The target is bacterial DNA polymerase subunit beta.

Target sequence: MKATEEKLNIIKSLKALLTSHFGTNIQDVILFGSQLKGTSTKFSDFDVLIVLKDDYDWQYQDMITDVVYDMELNYDILFDKHLVSLNEMKNSLKGEEPIYKNAIKHGLYA

Starting nanobody, numbered sequentially along its chain: EVQLVESGGGLVQAGGSLRLSCVASGITLSNKRMAWYRQPPGNERDWVATIYVGWTDYADSVKGRFTVSRDNAKNTLYLQMNSLEPEDTATYYCWDHEYNIWGQGTLVTVSS

Predicted complex (target, then binder):
């Protein structure tokens, strides 16, 4: 299995799991960072941006974290998750931060 | 089959305007990350603009002059180019990163 195809399958599984819990509010799951650049080690985190349609509070973020943790345990994977809503991307300083801009422009989408 | 077809290029005087279109078939453009690139004569392709669900970003050289937009009903991506300069002369391409598909390009020539 090629490394990119395996990474795509991982983030597709994460998106499917998140969608099963949160429905269509899960807009996209995007891989970026060292795993995408091929500079990763065997134990490097998967940097993922989870894009939500709706704004969220800390309780919703905690629910997202719990679901991600379940996948980490079942697949022996570490995610470095980042959350952003569509509104935050368009209307807040998050939309101007290089990390989010680069993930949107250059990341691997599930 | 997935296709992207650009149109709207042509010869225009400096200071003028053009609107480029990119019509997609075989895929739906709504909610997808799409981009415009350009290739000046004898040079590499350069990134121009990206659109993702209403979020947009632009190369510094075109900010304030170019606007990317999408009409979901027509499955079409647009690039509105204003205040054109001779340095904007290039073949313009739309691009779908997910499928790594380019259009054939449309030539824009800006004369002084």
């Amino acid at each position: 299995m090629k490394a990119t195809e395996e990474k795509l399958n991982i983030i597709k599984s994460l998106k499917a799991l998140l969608t099963s819990h949160f429905g269509t509010n899960i807009q996209d799951v995007i891989l970026f960072g060292s795993q995408l650049k091929g500079t990763s080690t065997k134990f490097s985190d998967f940097d993922v941006l989870i894009v939500l349609k709706d704004d969220y509070d800390w309780q919703y973020q905690d629910m997202i974290t719990d679901v991600v943790y379940d996948m980490e345990l079942n697949y022996d994977i570490l995610f470095d998750k980042h959350l952003v809503s569509l509104n935050e991307m368009k209307n807040s300083l998050k939309g101007e931060e290089p990390i989010y801009k680069n993930a949107i422009k250059h990341g691997l989408y599930a | 089959e997935v296709q992207l077809v650009e149109s709207g290029g042509g010869l225009v005087q400096a200071g003028g305007s053009l609107r480029l279109s990119c019509v997609a078939s075989g895929i739906t453009l709504s909610n997808k990350r799409m981009a415009w690139y350009r290739q000046p004569p004898g040079n590499e392709r350069d990134w121009v603009a990206t659109i993702y669900v209403g979020w947009t970003d632009y190369a510094d050289s075109v900010k304030g002059r170019f606007t990317v937009s999408r009409d979901n009903a027509k499955n079409t991506l647009y690039l509105q180019m204003n205040s054109l300069e001779p340095e904007d002369t290039a073949t313009y391409y739309c691009w779908d990163h997910e499928y790594n598909i380019w259009g054939q390009g449309t030539l824009v020539t800006v004369s002084s």

All structures and binding outcomes here are computed predictions, not measurements.

## Design 1: R33D

With R to D at position 33, in CDR1, the binder is predicted to bind far less readily. The arginine hydrogen-bonds to the backbone of target I104, K105 and G107 and rests against K105 and Y109. The aspartate variant cannot be placed reliably, perhaps because a negative charge sits poorly near those backbone oxygens. The starting design remains the running best.

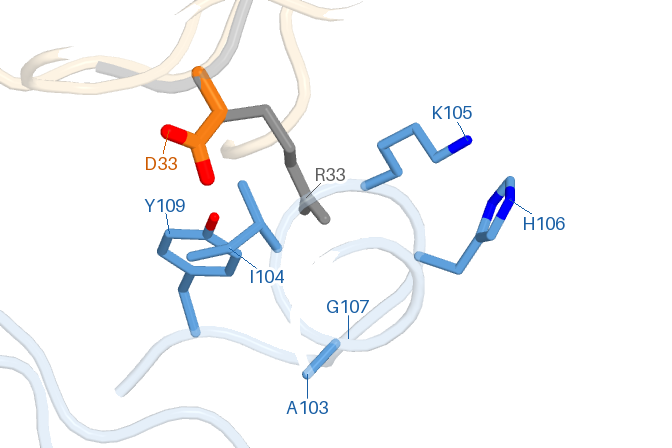
R33D laid onto the earlier pose, with the old side chain gray, the new one orange and target residues, including I104, K105, G107 and Y109, blue. These views use one predicted model apiece and draw its polar contacts as dashes; the text goes by what most predictions agree on, which may be fewer bonds.

## Design 2: G54S

Changing G to S at position 54, in CDR2, makes the predicted hold far looser. Glycine only grazes target K90, and with serine the complex has no dependable arrangement. The contacts do not explain why such a small addition costs so much.

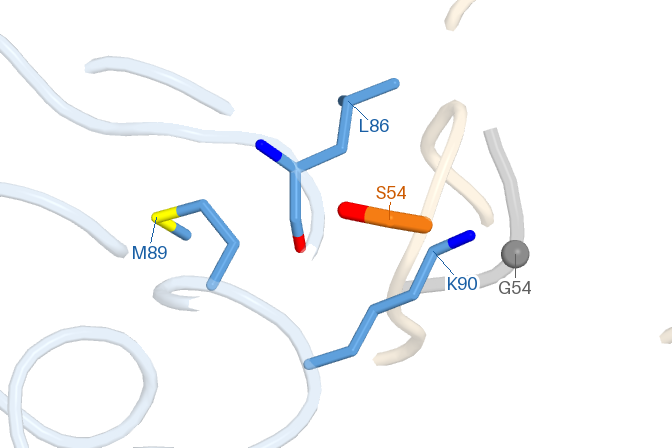
G54S laid onto the earlier pose, near target L86, M89 and K90.

## Design 3: T50A

Predicted binding with T to A at position 50, in CDR2, worsens sharply. Threonine lies against target K105, while the alanine variant finds no convincing placement. Removing the hydroxyl and a methyl group may leave too little side chain to support that lysine.

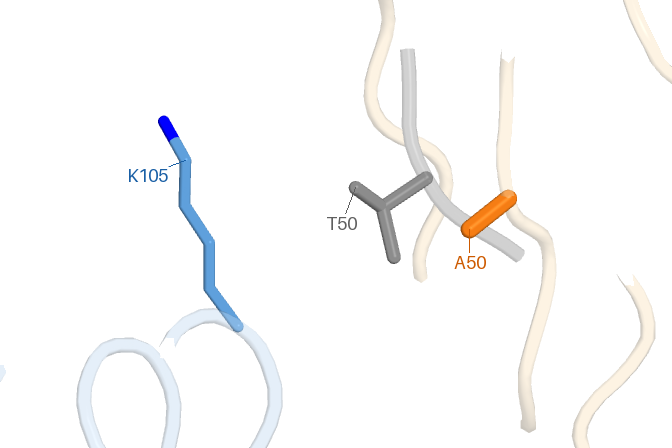
T50A beside target K105.

## Design 4: R33P

With R to P at position 33, the binder is expected to bind more readily. Proline gives up arginine's backbone hydrogen bonds and its contact with target K105, settling against target I104 and Y109. Next door, binder K32 gains a salt bridge to target D28 and contact with Y109, although it also approaches the positive target K15.

Proline restricts the backbone, so it may hold CDR1 in a shape that brings its neighbor into play. This design becomes the running best.

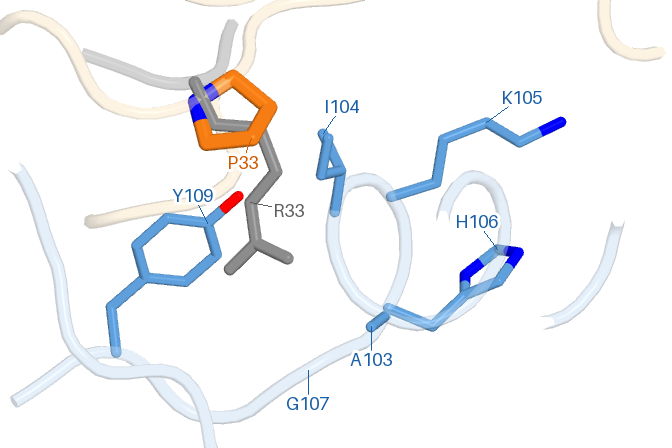
R33P near target I104, K105, G107 and Y109.

## Design 5: G54D

Changing G to D at position 54 tightens the modelled hold. Where glycine hardly reaches target K90, aspartate lies against it and forms a salt bridge. That charge pair appears to outweigh two losses: binder P33 leaves target I104, and binder V53 loses a backbone hydrogen bond to K90. The running best now carries both P33 and D54.

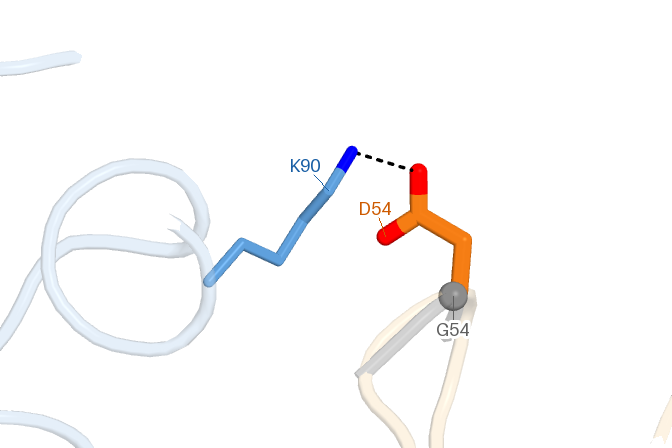
G54D beside target K90.

## Design 6: D54E

Predicted binding with D to E at position 54 holds about level. Glutamate, one carbon longer, keeps the salt bridge to target K90 but no longer nestles against it. Binder W55 also loses contact with K90 while gaining a hydrogen bond to the target G95 backbone, and binder K63 nears the like-charged target K101. The negative charge seems to matter more than its exact reach. The running best keeps D54.

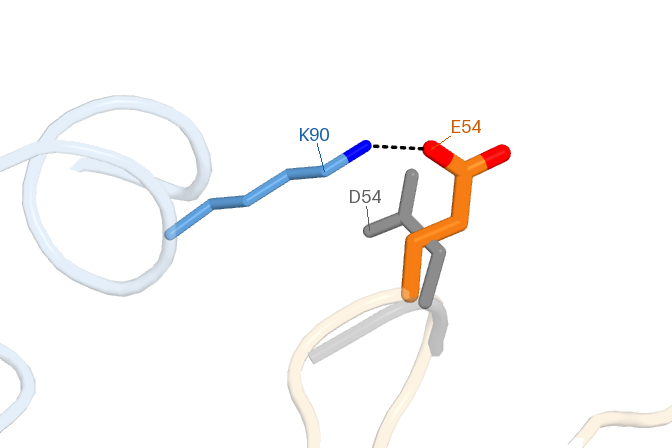
D54E beside target K90.

## Design 7: P33F

With P to F at position 33, the binder is predicted to bind less readily. Phenylalanine touches target K105 as well as Y109, and binder W55 gains a hydrogen bond to the target G95 backbone. However, binder K32 withdraws from target D28, Y109 and K15, and binder K63 approaches target K101. This supports the idea that proline's value lies in positioning K32.

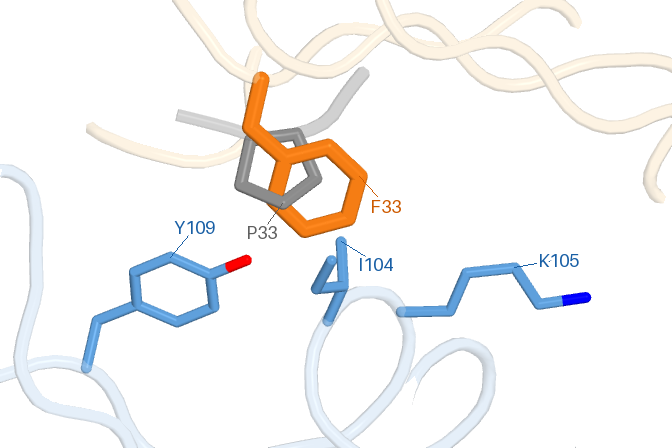
P33F near target I104, K105 and Y109.

## Design 8: T50Q

Changing T to Q at position 50 greatly loosens the computed hold. Glutamine touches target K105 as threonine does, but binder W55 loses its contacts with target K90 and K105, and binder K63 draws near target K101. The longer side chain may disturb how the tryptophan sits.

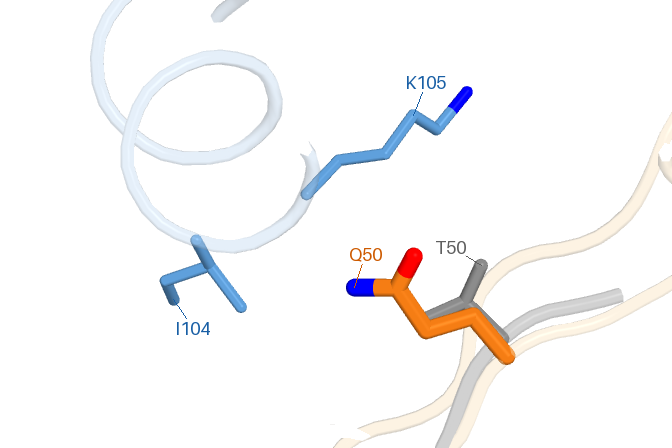
T50Q near target I104 and K105.

## Design 9: D54L

Modelled binding with D to L at position 54 worsens severely, and no reliable bound arrangement emerges. Leucine branches much as aspartate does but has no charge to pair with target K90. Losing that salt bridge is a likely part of the cost.

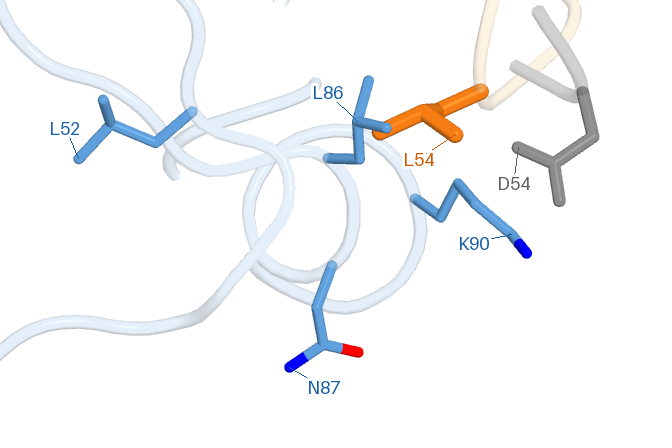
D54L laid onto the earlier pose, near target L86, N87 and K90.

## Design 10: D57F

With D to F at position 57, in CDR2, the binder is expected to bind far less readily. Aspartate forms salt bridges with target K101 and K105, whereas phenylalanine only leans on K101 and I104. Binder Y52 gains contact with target M89, but binder K32 loses its bridge to target D28 and binder W55 leaves K105. Added hydrophobic contact seems a poor exchange for these charge pairs.

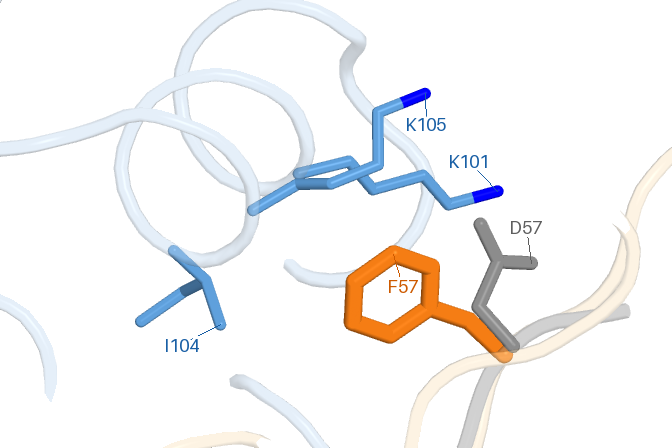
D57F near target K101, I104 and K105.

## Design 11: W55Y

Changing W to Y at position 55, in CDR2, leaves the predicted hold far looser. Tryptophan spans the target's helical residues M89, K90, K101, I104 and K105 and hydrogen-bonds to the M89 backbone. Tyrosine loses that bond and the contacts with K101 and K105, while binder K63 moves near K101. A single ring is probably too small to cover this surface.

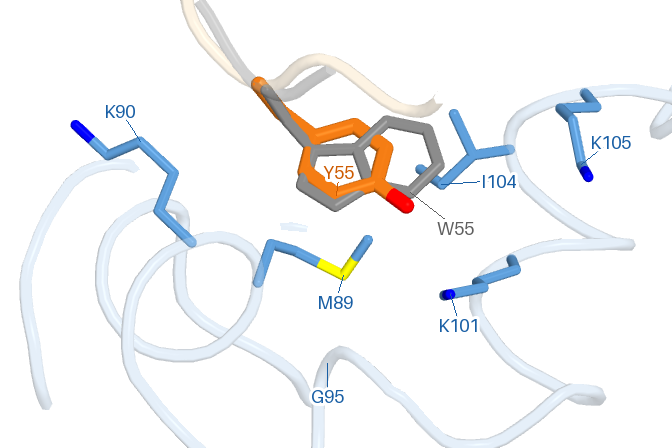
W55Y among target M89, K90, K101, I104 and K105.

## Design 12: T50D

Computed binding with T to D at position 50 worsens. Aspartate keeps the contact with target K105 and adds a salt bridge, and binder D57 now lies against that lysine too. Yet binder W47, in the framework, loses its own contact with K105. That loss, or the cost of stripping water from another charge, may outweigh the new bridge.

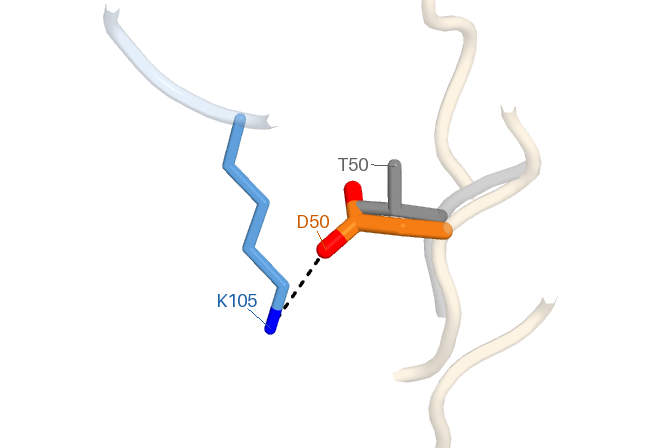
T50D beside target K105.

## Design 13: Y52F

With Y to F at position 52, in CDR2, the binder is predicted to bind far less readily. Phenylalanine keeps tyrosine's contacts with target D28, I104 and Y109 and adds V51 and M89, but it has no hydroxyl to hydrogen-bond with D28. Since that group is the only chemical difference, its bond looks more valuable than the extra packing.

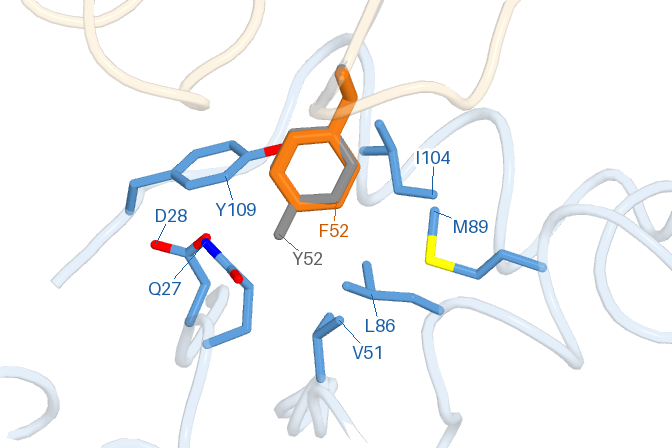
Y52F among target D28, V51, M89, I104 and Y109.

## Design 14: W55F

Changing W to F at position 55 makes the modelled hold much looser. Phenylalanine reaches only target M89 and I104, losing all three lysine contacts and the hydrogen bond to the M89 backbone. Together with the tyrosine result, this suggests that the site needs tryptophan's breadth and perhaps its ring NH.

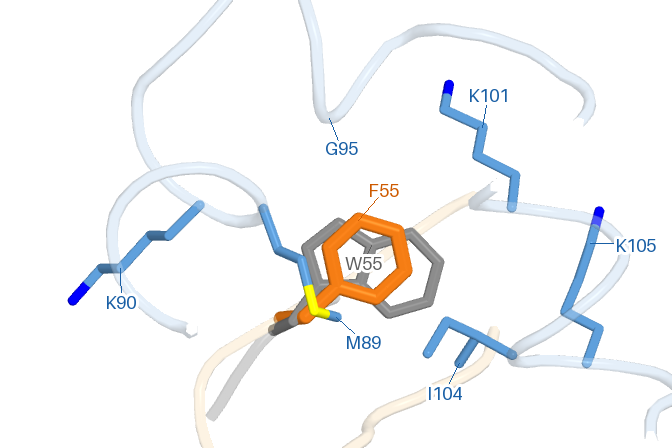
W55F among target M89, K90, K101, I104 and K105.

## Design 15: K32I

Predicted binding with K to I at position 32, in CDR1, worsens. Isoleucine makes no lasting contact with the target, and binder W55 slips off target K90. Lysine's salt bridge to target D28 and contact with Y109 apparently more than repay any repulsion from target K15.

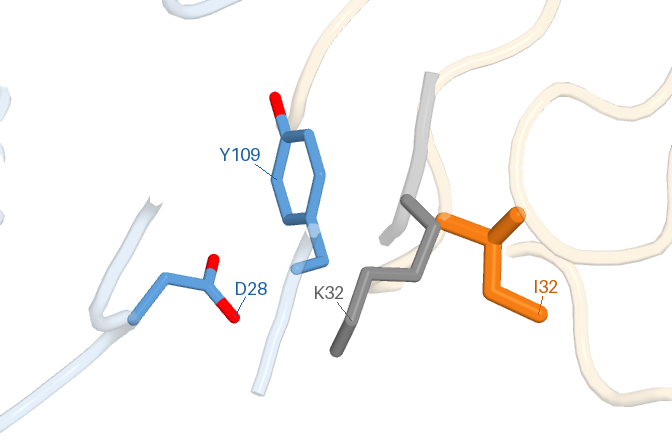
K32I near target D28 and Y109.

## Design 16: D57H

With D to H at position 57, the binder is expected to bind less readily. Histidine still touches target K101, but the salt bridges to K101 and K105 disappear. Histidine is mostly uncharged at neutral pH, so this again points to a need for negative charge here.

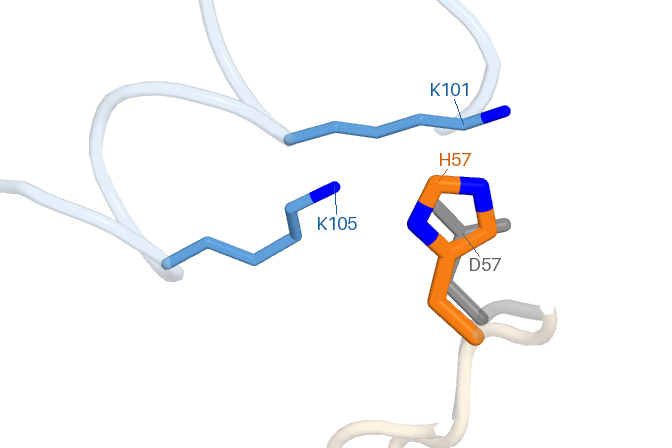
D57H near target K101 and K105.

## Design 17: D54R

Changing D to R at position 54 loosens the computed hold drastically, and the variant cannot be placed with confidence. A bulky positive side chain replaces the partner of target K90, plausibly turning attraction into repulsion.

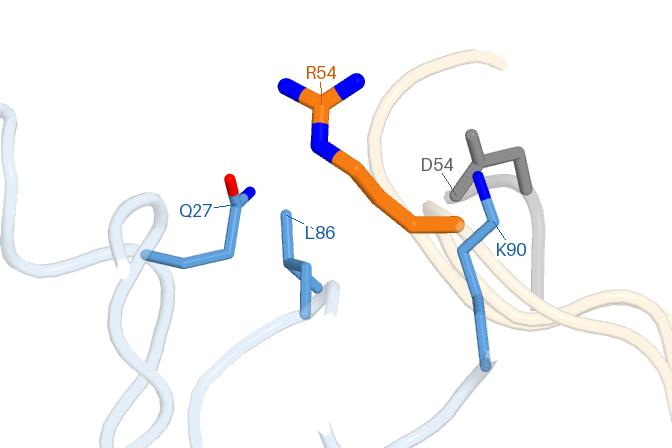
D54R laid onto the earlier pose, near target Q27, L86 and K90.

## What the target wants

The overall best is design 5, with R to P at position 33 and G to D at position 54. It is predicted to bind far better than the starting nanobody, and its interface is modelled with confidence.

Final sequence: EVQLVESGGGLVQAGGSLRLSCVASGITLSNKPMAWYRQPPGNERDWVATIYVDWTDYADSVKGRFTVSRDNAKNTLYLQMNSLEPEDTATYYCWDHEYNIWGQGTLVTVSS

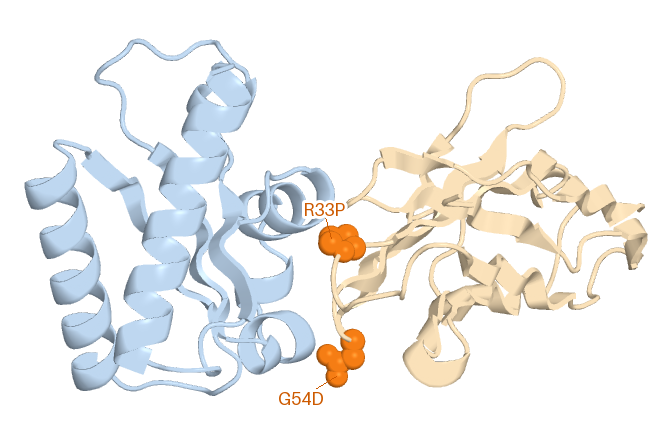
The final complex, with the target pale blue, the binder pale orange and the substituted side chains P33 and D54 as orange spheres.

The predictions favor an interface built around two aromatic residues in CDR2. Tryptophan at binder position 55 covers the helical surface around target M89 and I104, and tyrosine at 52 offers its hydroxyl to target D28. Acidic residues meet the surrounding lysines: aspartate or glutamate at binder position 54 for target K90, and aspartate at 57 for target K101 and K105. At binder position 50, threonine outperforms all three alternatives tried, joining framework W47 against target K105.

In CDR1, the predictions favor proline at 33 alongside a lysine at 32 that reaches target D28 and Y109. Binder V53 touches target Q27 and L86, and binder H97 in CDR3 meets target G107 and Y109, but neither position is tested.

The predictions argue against shrinking binder W55, removing the Y52 hydroxyl, giving up the charges at 32, 54 or 57, or placing aspartate or phenylalanine at 33. Even on this lysine-rich surface, negative charge is favored only in particular places: aspartate improves predicted binding at position 54 but weakens it at 33 and 50.